Sequence changes in a nanobody designed against ribosomal protein bS6

The target was small ribosomal subunit protein bS6 from Clostridia.

Target sequence: MNKYELAMILSPVLDEEGRVEEVAKIQATLERFGAKIEKVDDWGKRKLAYEIKKVNEGFYSFTAFEAPADAPAEIESRMRIMENVLRYLIIRKEA

Starting nanobody (VHH) sequence, numbered sequentially along the chain: QVQLQESGGGLVQAGGSLRLSCAASGRTSSVYIMGWFRQAPGKEREFVATVLLAFGYPVYADFVKGRFTLSRDNAKNMVYLQMNSLKPEDTAVYYCGADRGVRIREDPEDYDYWGQGTQVTVSS

Predicted starting complex, target first:
């Protein structure tokens, strides 16, 4: 089991219920591949940088979790096709 | 270890501009977040702006209100803070902070590395 952190930006078109559902789907995906979720920081709407000319908002969400070493690749393959996930990044934390 | 070195501070009149730079060196491949905090005399260090380097979408404190722009140059391990329309209340020591996680945090206690700071003084 390794320690990981997931950062993501969710679509600003989601309402509160839609955001909760999307985070729950992502948590279920993590757990399906053996993750133990340690902490979730859900920031709500935040303005994206001025460098994103068409999108001024998005929902940052951060998840700390433990998982087997092969889990990140499987998780990323699932997140890549999720319509409401605008950006994602999983990193392994140093011990 | 990661070392951070700020530069670009100084004295400027209200309404003026400054550009701060922060250079990261050392084990920079483990740094995913870099940002700026500030500390005025008698106050706690407060969040100004930060960015997850891979995403490139800065997050700003509410008081910034479009006056400051954080940018990055990942190839040089640099972040910059362009500070426009400066006010006397912007007077502070500005610190570059860095973190090895990807969870953006506004609490200075959550950052792993700090520079020594650069003084910004805005006269009325």
């Amino acid at each position: 089991m390794n320690k990981y952190e997931l950062a993501m930006i969710l679509s600003p078109v989601l309402d509160e219920e839609g955001r909760v559902e999307e985070v729950a789907k992502i948590q279920a995906t993590l757990e399906r591949f053996g993750a133990k979720i340690e902490k979730v920081d859900d920031w709500g709407k935040r303005k994206l940088a001025y460098e994103i000319k068409k999108v001024n908002e998005g929902f940052y969400s951060f998840t700390a979790f433990e998982a087997p070493a092969d889990a990140p690749a499987e998780i990323e393959s699932r997140m890549r096709i999720m319509e409401n996930v605008l950006r994602y990044l999983i990193i392994r934390k140093e011990a | 270890q990661v070392q951070l070195q700020e530069s670009g501070g100084g004295l400027v009149q209200a309404g003026g501009s400054l550009r701060l730079s922060c250079a990261a060196s050392g084990r920079t491949s483990s740094v995913y977040i870099m940002g700026w905090f500030r500390q005025a005399p008698g106050k706690e260090r407060e969040f100004v702006a930060t960015v997850l380097l891979a995403f490139g979408y800065p997050v700003y404190a509410d008081f910034v209100k479009g006056r400051f722009t954080l940018s990055r140059d990942n190839a040089k391990n640099m972040v910059y803070l362009q500070m426009n329309s400066l006010k006397p209340e912007d007077t502070a020591v500005y610190y570059c902070g860095a973190d090895r996680g990807v969870r953006i945090r506004e609490d200075p206690e959550d950052y792993d590395y700090w520079g020594q700071g650069t003084q910004v003084t805005v006269s009325s």

Every structure and binding outcome described here was predicted by computation, and none was measured.

(1) The first mutant combined p.Arg103Asp and p.Arg105Ile in the binder's CDR3. Arg103 had formed a salt bridge with target Asp41 and a backbone hydrogen bond to Glu5, and had rested against Phe62. Both arginines lay near the like-charged target Lys39. The mutant was predicted to bind much worse, and the starting design remained the template. No reliable binding mode emerged. Placing a carboxylate beside Asp41 may have outweighed any relief of repulsion from Lys39, although the changes were not separated.

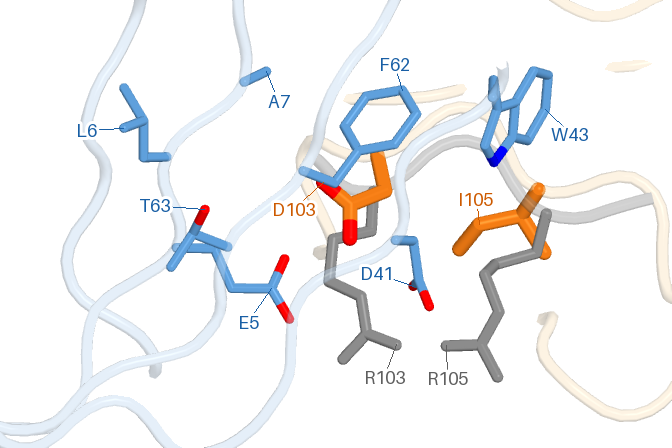
The p.Arg103Asp and p.Arg105Ile changes overlaid on the template's pose, with old side chains in gray, new ones in orange, and target residues including Glu5, Asp41 and Phe62 in blue. Dashes in these pictures mark polar contacts in a single prediction; a bond that most other predictions lack is treated as absent in the text.

(2) In CDR2, p.Gly56Asn replaced a glycine that only grazed target Ala49. The change was predicted to improve binding and entered the template. The new asparagine merely brushed the target's own Asn56. Elsewhere, binder Tyr57 gained packing with target Tyr60 but lost its contact with Ile52 and its hydrogen bond to Arg87, while binder Arg103 settled against Asp41 and lost its backbone bond to Glu5. The benefit was probably indirect, perhaps through a change in loop shape.

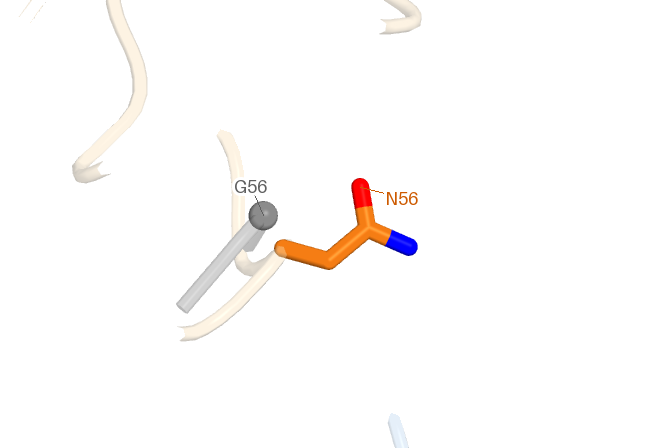
The p.Gly56Asn change, with no target residue near enough to be drawn.

(3) The CDR1 change p.Tyr32Leu removed a ring that lay against Leu89 and Ile91 on a target strand. It was predicted to destabilize the complex severely and was discarded. The mutant could not be placed on the target with any certainty. Although also hydrophobic, leucine may have lacked the reach and flat face needed to cover this patch.

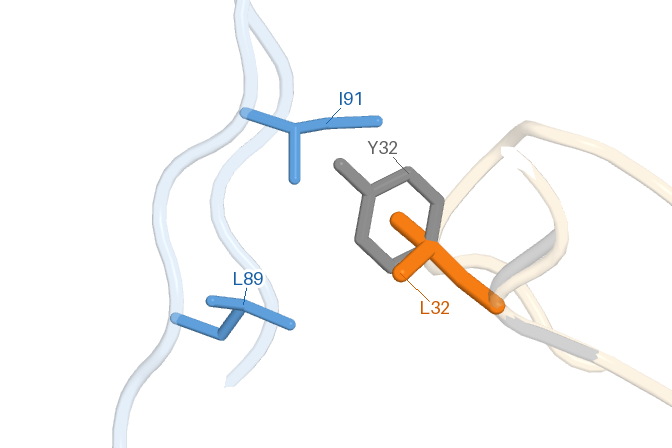
The p.Tyr32Leu change overlaid on the template's pose, beside target Leu89 and Ile91.

(4) The change p.Ile104Trp enlarged a CDR3 residue nestled among the target's aromatic Trp43, Tyr60 and Phe62. This mutant was predicted to bind far worse, so isoleucine stayed. No dependable interface was obtained. The rigid indole was probably too bulky for a site that accommodated a compact, branched side chain.

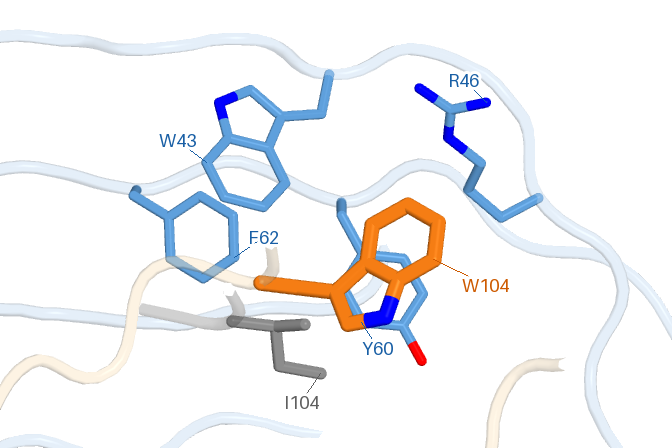
The p.Ile104Trp change with target Trp43, Arg46, Tyr60 and Phe62.

(5) Binder Tyr57, the CDR2 residue altered by p.Tyr57Arg, had contacted target Ile9, Asn56 and Tyr60, with a backbone hydrogen bond to the last. The change was predicted to impair binding greatly and was dropped. The nanobody's position became uncertain. A flexible, charged side chain was presumably a poor substitute for a ring on this partly nonpolar surface.

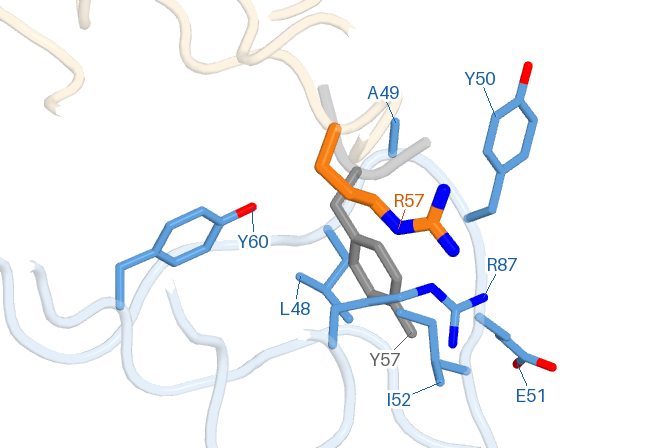
The p.Tyr57Arg change with target residues including Leu48, Ile52, Tyr60 and Arg87.

(6) With p.Ile104Phe, a phenyl ring replaced the CDR3 isoleucine that met target Trp43, Tyr60 and Phe62. The mutant was predicted to bind worse and was not kept. Phenylalanine retained those partners, but target Tyr60 lost its packing with binder Phe55 and its backbone hydrogen bond with binder Tyr57. The larger residue apparently fitted at the expense of CDR2, so intact local contacts concealed a cost in the neighboring loop.

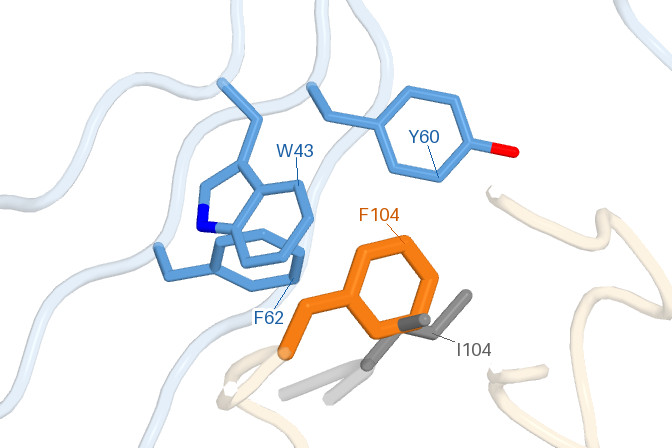
The p.Ile104Phe change among target Trp43, Tyr60 and Phe62.

(7) The change p.Gly101Lys added a long, cationic side chain where CDR3 had lightly touched target Glu5, Ile91 and Lys93. It was predicted to destabilize the complex strongly, and the template was left unchanged. No credible bound arrangement was found. Lysine might have paired with Glu5, but crowding or repulsion from Lys93 plausibly prevailed.

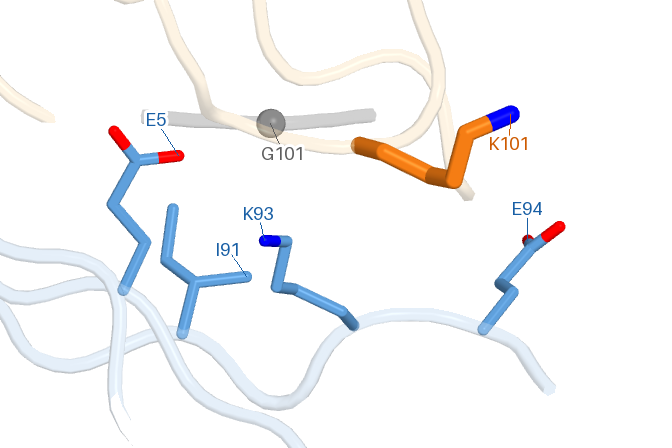
The p.Gly101Lys change near target Glu5, Ile91, Lys93 and Glu94.

(8) This mutant carried p.Phe55Ile in CDR2 and p.Arg103Ile in CDR3. Phe55 had spanned target Ala7, Met8, Ile9, Tyr60, Arg87, Tyr88 and Leu89, while Arg103 had leaned on target Phe62 and paired with Asp41. Together the changes were predicted to impair binding severely, and neither was retained. The interface was left unresolved. Loss of the broad aromatic contact, the salt bridge or both could have been responsible.

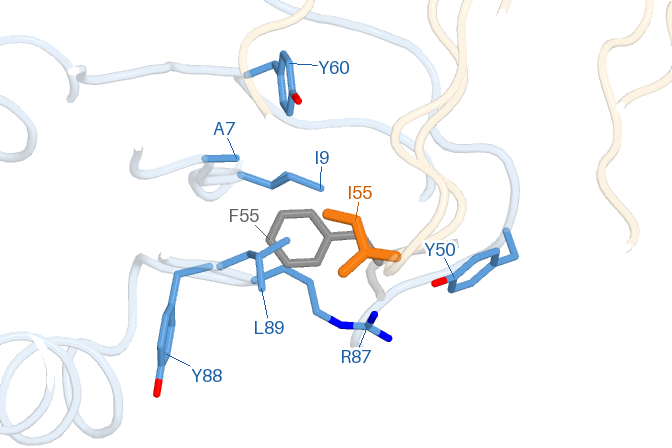
The p.Phe55Ile change with target residues including Ala7, Ile9, Tyr60 and Leu89.

(9) In CDR2, p.Leu52Phe enlarged a residue in marginal contact with target Ala7, Tyr60 and Leu89. The resulting nanobody was predicted to bind much worse and was set aside. It adopted no well-defined position on the target. Light contact need not mean spare room, and the ring may have crowded the target or the adjacent binder loops.

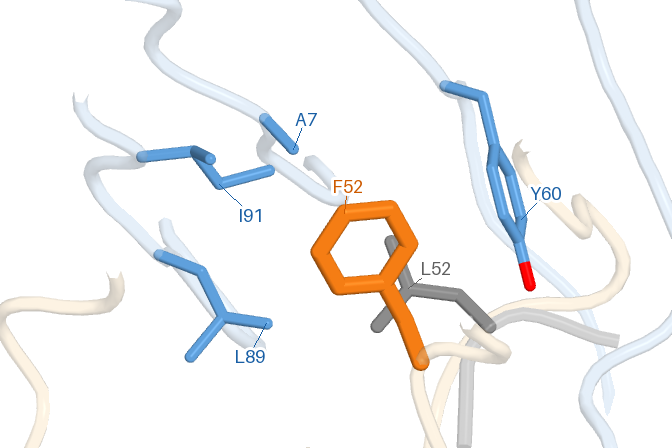
The p.Leu52Phe change with target Ala7, Tyr60, Leu89 and Ile91.

(10) The change p.Arg100Ala truncated a CDR3 residue that only skimmed target Ile91 and Lys93. It was predicted to destabilize the complex greatly, so arginine was kept. No trustworthy placement resulted, and the template's sparse contacts at this position did not explain the effect. Arg100 had formed a salt bridge with target Glu94 in the starting design, so its charge may have mattered, or it may have supported the loop.

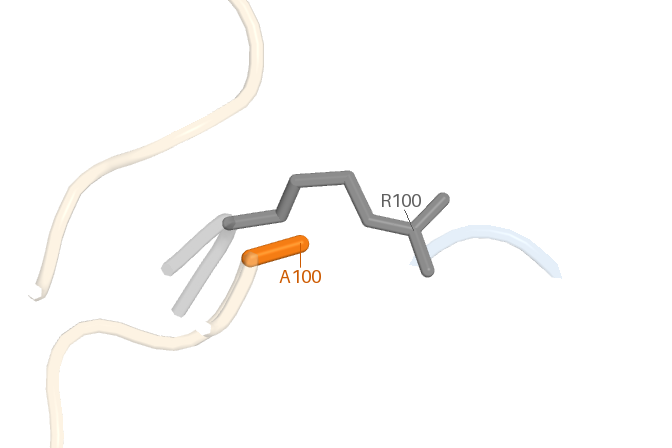
The p.Arg100Ala change, with no target residue within drawing distance.

(11) The CDR3 changes p.Val102Ser and p.Ile104Ala were made together. Val102 had sat against target Glu5, Ala7, Leu89 and Ile91, with a backbone hydrogen bond to Glu5, and Ile104 against Trp43, Tyr60 and Phe62. The mutant was predicted to bind far worse and was not carried forward. Its contacts could not be assigned. Both changes removed nonpolar bulk from the target's strands, a likely cost that could not be apportioned between them.

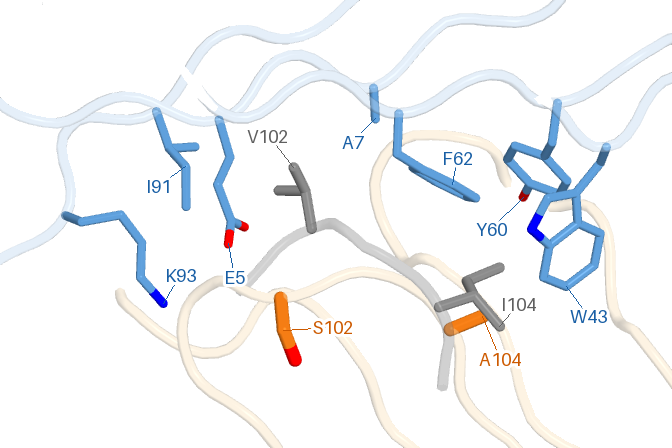
The p.Val102Ser and p.Ile104Ala changes overlaid on the template's pose, with target residues including Ala7, Trp43, Tyr60 and Ile91.

(12) The change p.Val102Leu lengthened the CDR3 side chain facing target Glu5, Ala7, Leu89 and Ile91. It was predicted to improve binding greatly, and this mutant became the template. Leucine kept the valine's contacts, reached target Leu6 and Phe62, and added a backbone hydrogen bond to Tyr60. Binder Leu52 now met target Tyr60, Tyr57 met target Arg46, and Arg100 made a backbone hydrogen bond to target Lys93. In exchange, Tyr60 lost its packing with binder Phe55 and its backbone bond with Tyr57, and binder Ile104 left Phe62. The extra carbon probably filled the space over the strands more completely.

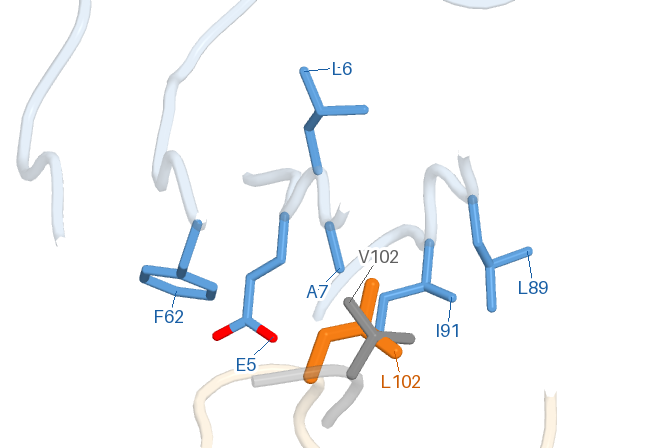
The p.Val102Leu change with target Glu5, Leu6, Ala7, Phe62, Leu89 and Ile91.

(13) This mutant joined p.Pro58Met in CDR2 to p.Gly101Ser in CDR3. Pro58 had rested on target Ala49, and Gly101 had grazed target Glu5, Ile91 and Lys93. The pair was predicted to stabilize the complex, and both entered the template. Ser101 formed a hydrogen bond to Glu5, whereas Met58 had no persistent target contact. A small hydroxyl donor suited the nearby carboxylate, but removing proline could also have relaxed CDR2, so neither change could be credited alone.

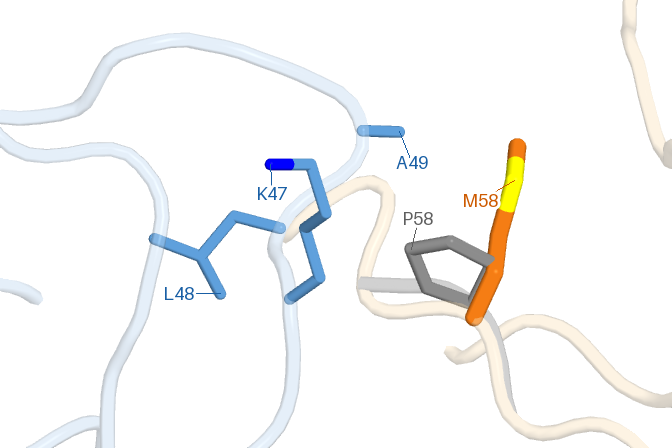
The p.Pro58Met change near target Lys47, Leu48 and Ala49.

(14) The changes p.Phe55Asp and p.Asn56Leu altered adjacent CDR2 residues. Phe55 had covered target Ala7 to Ile9 and Arg87 to Leu89, while binder Asn56 had no lasting target partner. The mutant was predicted to bind much worse and was discarded. No consistent complex was modelled. Burying a carboxylate on largely nonpolar surface was probably costly despite the nearby Arg87, though the leucine may have contributed.

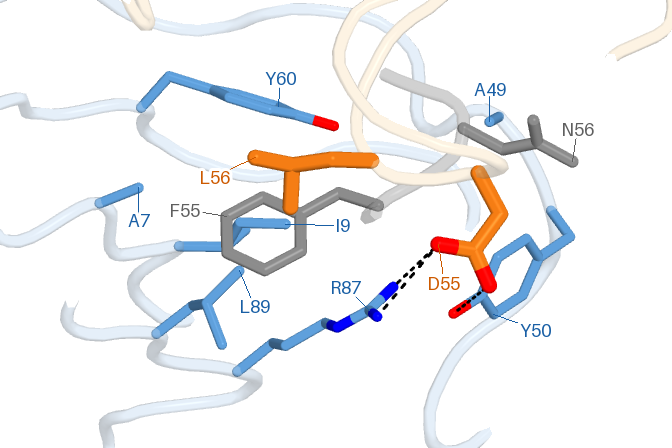
The p.Phe55Asp and p.Asn56Leu changes with target residues including Ala7, Ile9, Arg87 and Leu89.

(15) Next, p.Phe55Ile was made alone, replacing the CDR2 ring that lay across those same target strands. It was predicted to impair binding severely, and phenylalanine remained. The binding mode was again undefined. In this template the change was sufficient without any loss of Arg103, suggesting that the site needed the breadth of a ring as well as hydrophobicity.

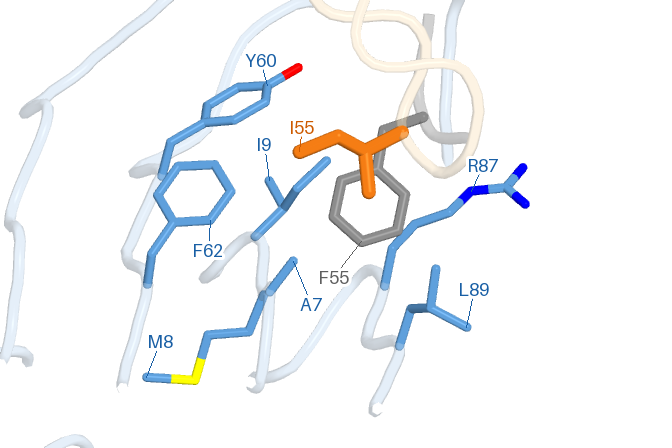
The p.Phe55Ile change with target residues including Ala7, Met8, Ile9 and Leu89.

(16) This mutant paired p.Tyr57Trp in CDR2 with p.Ser101Arg in CDR3. Tyr57 had contacted target Ile9, Leu48 and Tyr60 and hydrogen-bonded to the backbone of Gly58, while Ser101 had bonded to target Glu5. The combination was predicted to destabilize the complex strongly and was dropped. Trp57 kept only Ile9 and Tyr60, Arg101 found no stable partner, and binder Arg100 lost its backbone bond to target Lys93. Hydrogen bonds lost in either loop could have accounted for the result.

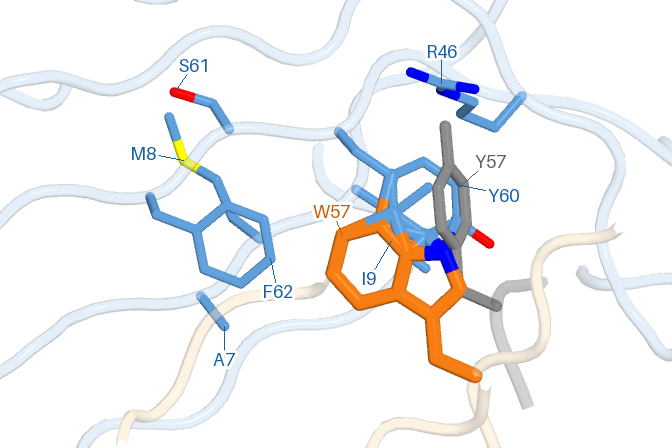
The p.Tyr57Trp change with target residues including Ile9, Arg46 and Tyr60.

(17) Here p.Ala54Gly in CDR2 accompanied p.Ser101Arg in CDR3. Ala54 had just reached target Arg87 and Leu89, and Ser101 had hydrogen-bonded to target Glu5. The mutant was predicted to bind far worse, leaving the template as it was. It could not be positioned reliably. The result fitted the other mutants with a long cation at position 101, although arginine was never tested alone and glycine may have loosened CDR2.

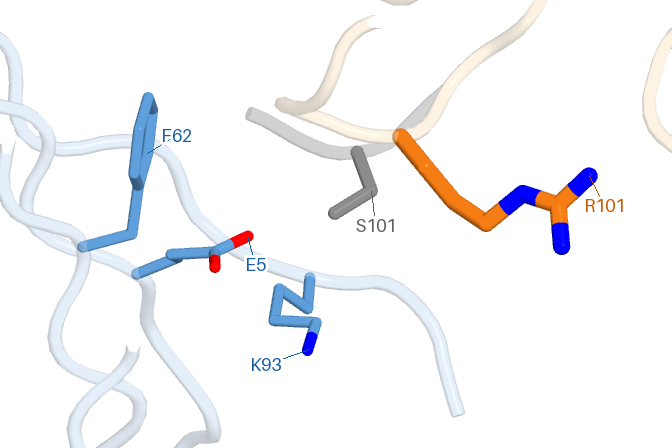
The p.Ser101Arg change with target Glu5, Phe62 and Lys93.

The best design was mutant 13, which carried p.Gly56Asn, p.Pro58Met, p.Gly101Ser and p.Val102Leu and was predicted to bind far better than the starting nanobody, with a well-defined interface.

Final sequence: QVQLQESGGGLVQAGGSLRLSCAASGRTSSVYIMGWFRQAPGKEREFVATVLLAFNYMVYADFVKGRFTLSRDNAKNMVYLQMNSLKPEDTAVYYCGADRSLRIREDPEDYDYWGQGTQVTVSS

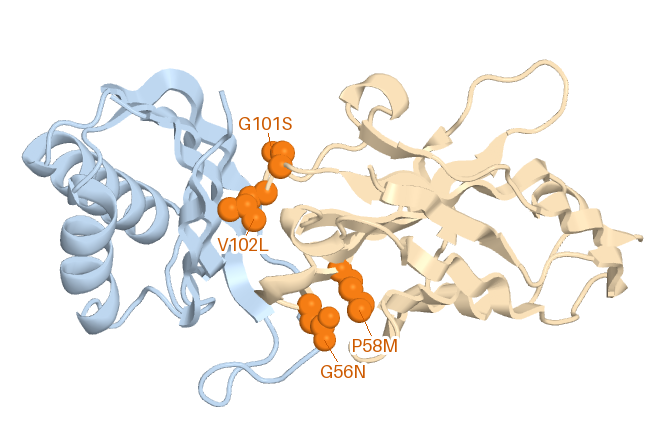
The whole final complex, with the target in pale blue, the binder in pale orange, and side chains that differ from the start as orange spheres.

Overall, the predictions favored closely fitted hydrophobic side chains from CDR2 and CDR3 laid across the target's strands. In CDR2 these were phenylalanine at 55, spanning target Ala7 to Ile9 and Arg87 to Leu89, and tyrosine at 57, against target Ile9, Leu48 and Tyr60. In CDR3 they were leucine at 102, reaching target Ala7, Phe62, Leu89 and Ile91, and isoleucine at 104, against target Trp43 and Tyr60. Binder Tyr32 and Leu52 completed the surface.

Around this core, the favored design had asparagine at 56 and specific polar pairings: binder Arg100 with target Lys93 through a backbone hydrogen bond, Ser101 with target Glu5, and Arg103 with target Asp41. The predictions disfavored non-aromatic replacements at binder positions 32, 55 and 57, aromatic rings at 52 and 104, truncation of Arg100, and long cationic residues at 101. On the weaker evidence of paired changes, they also argued against shrinking residues 102 and 104 or giving up the Arg103 salt bridge.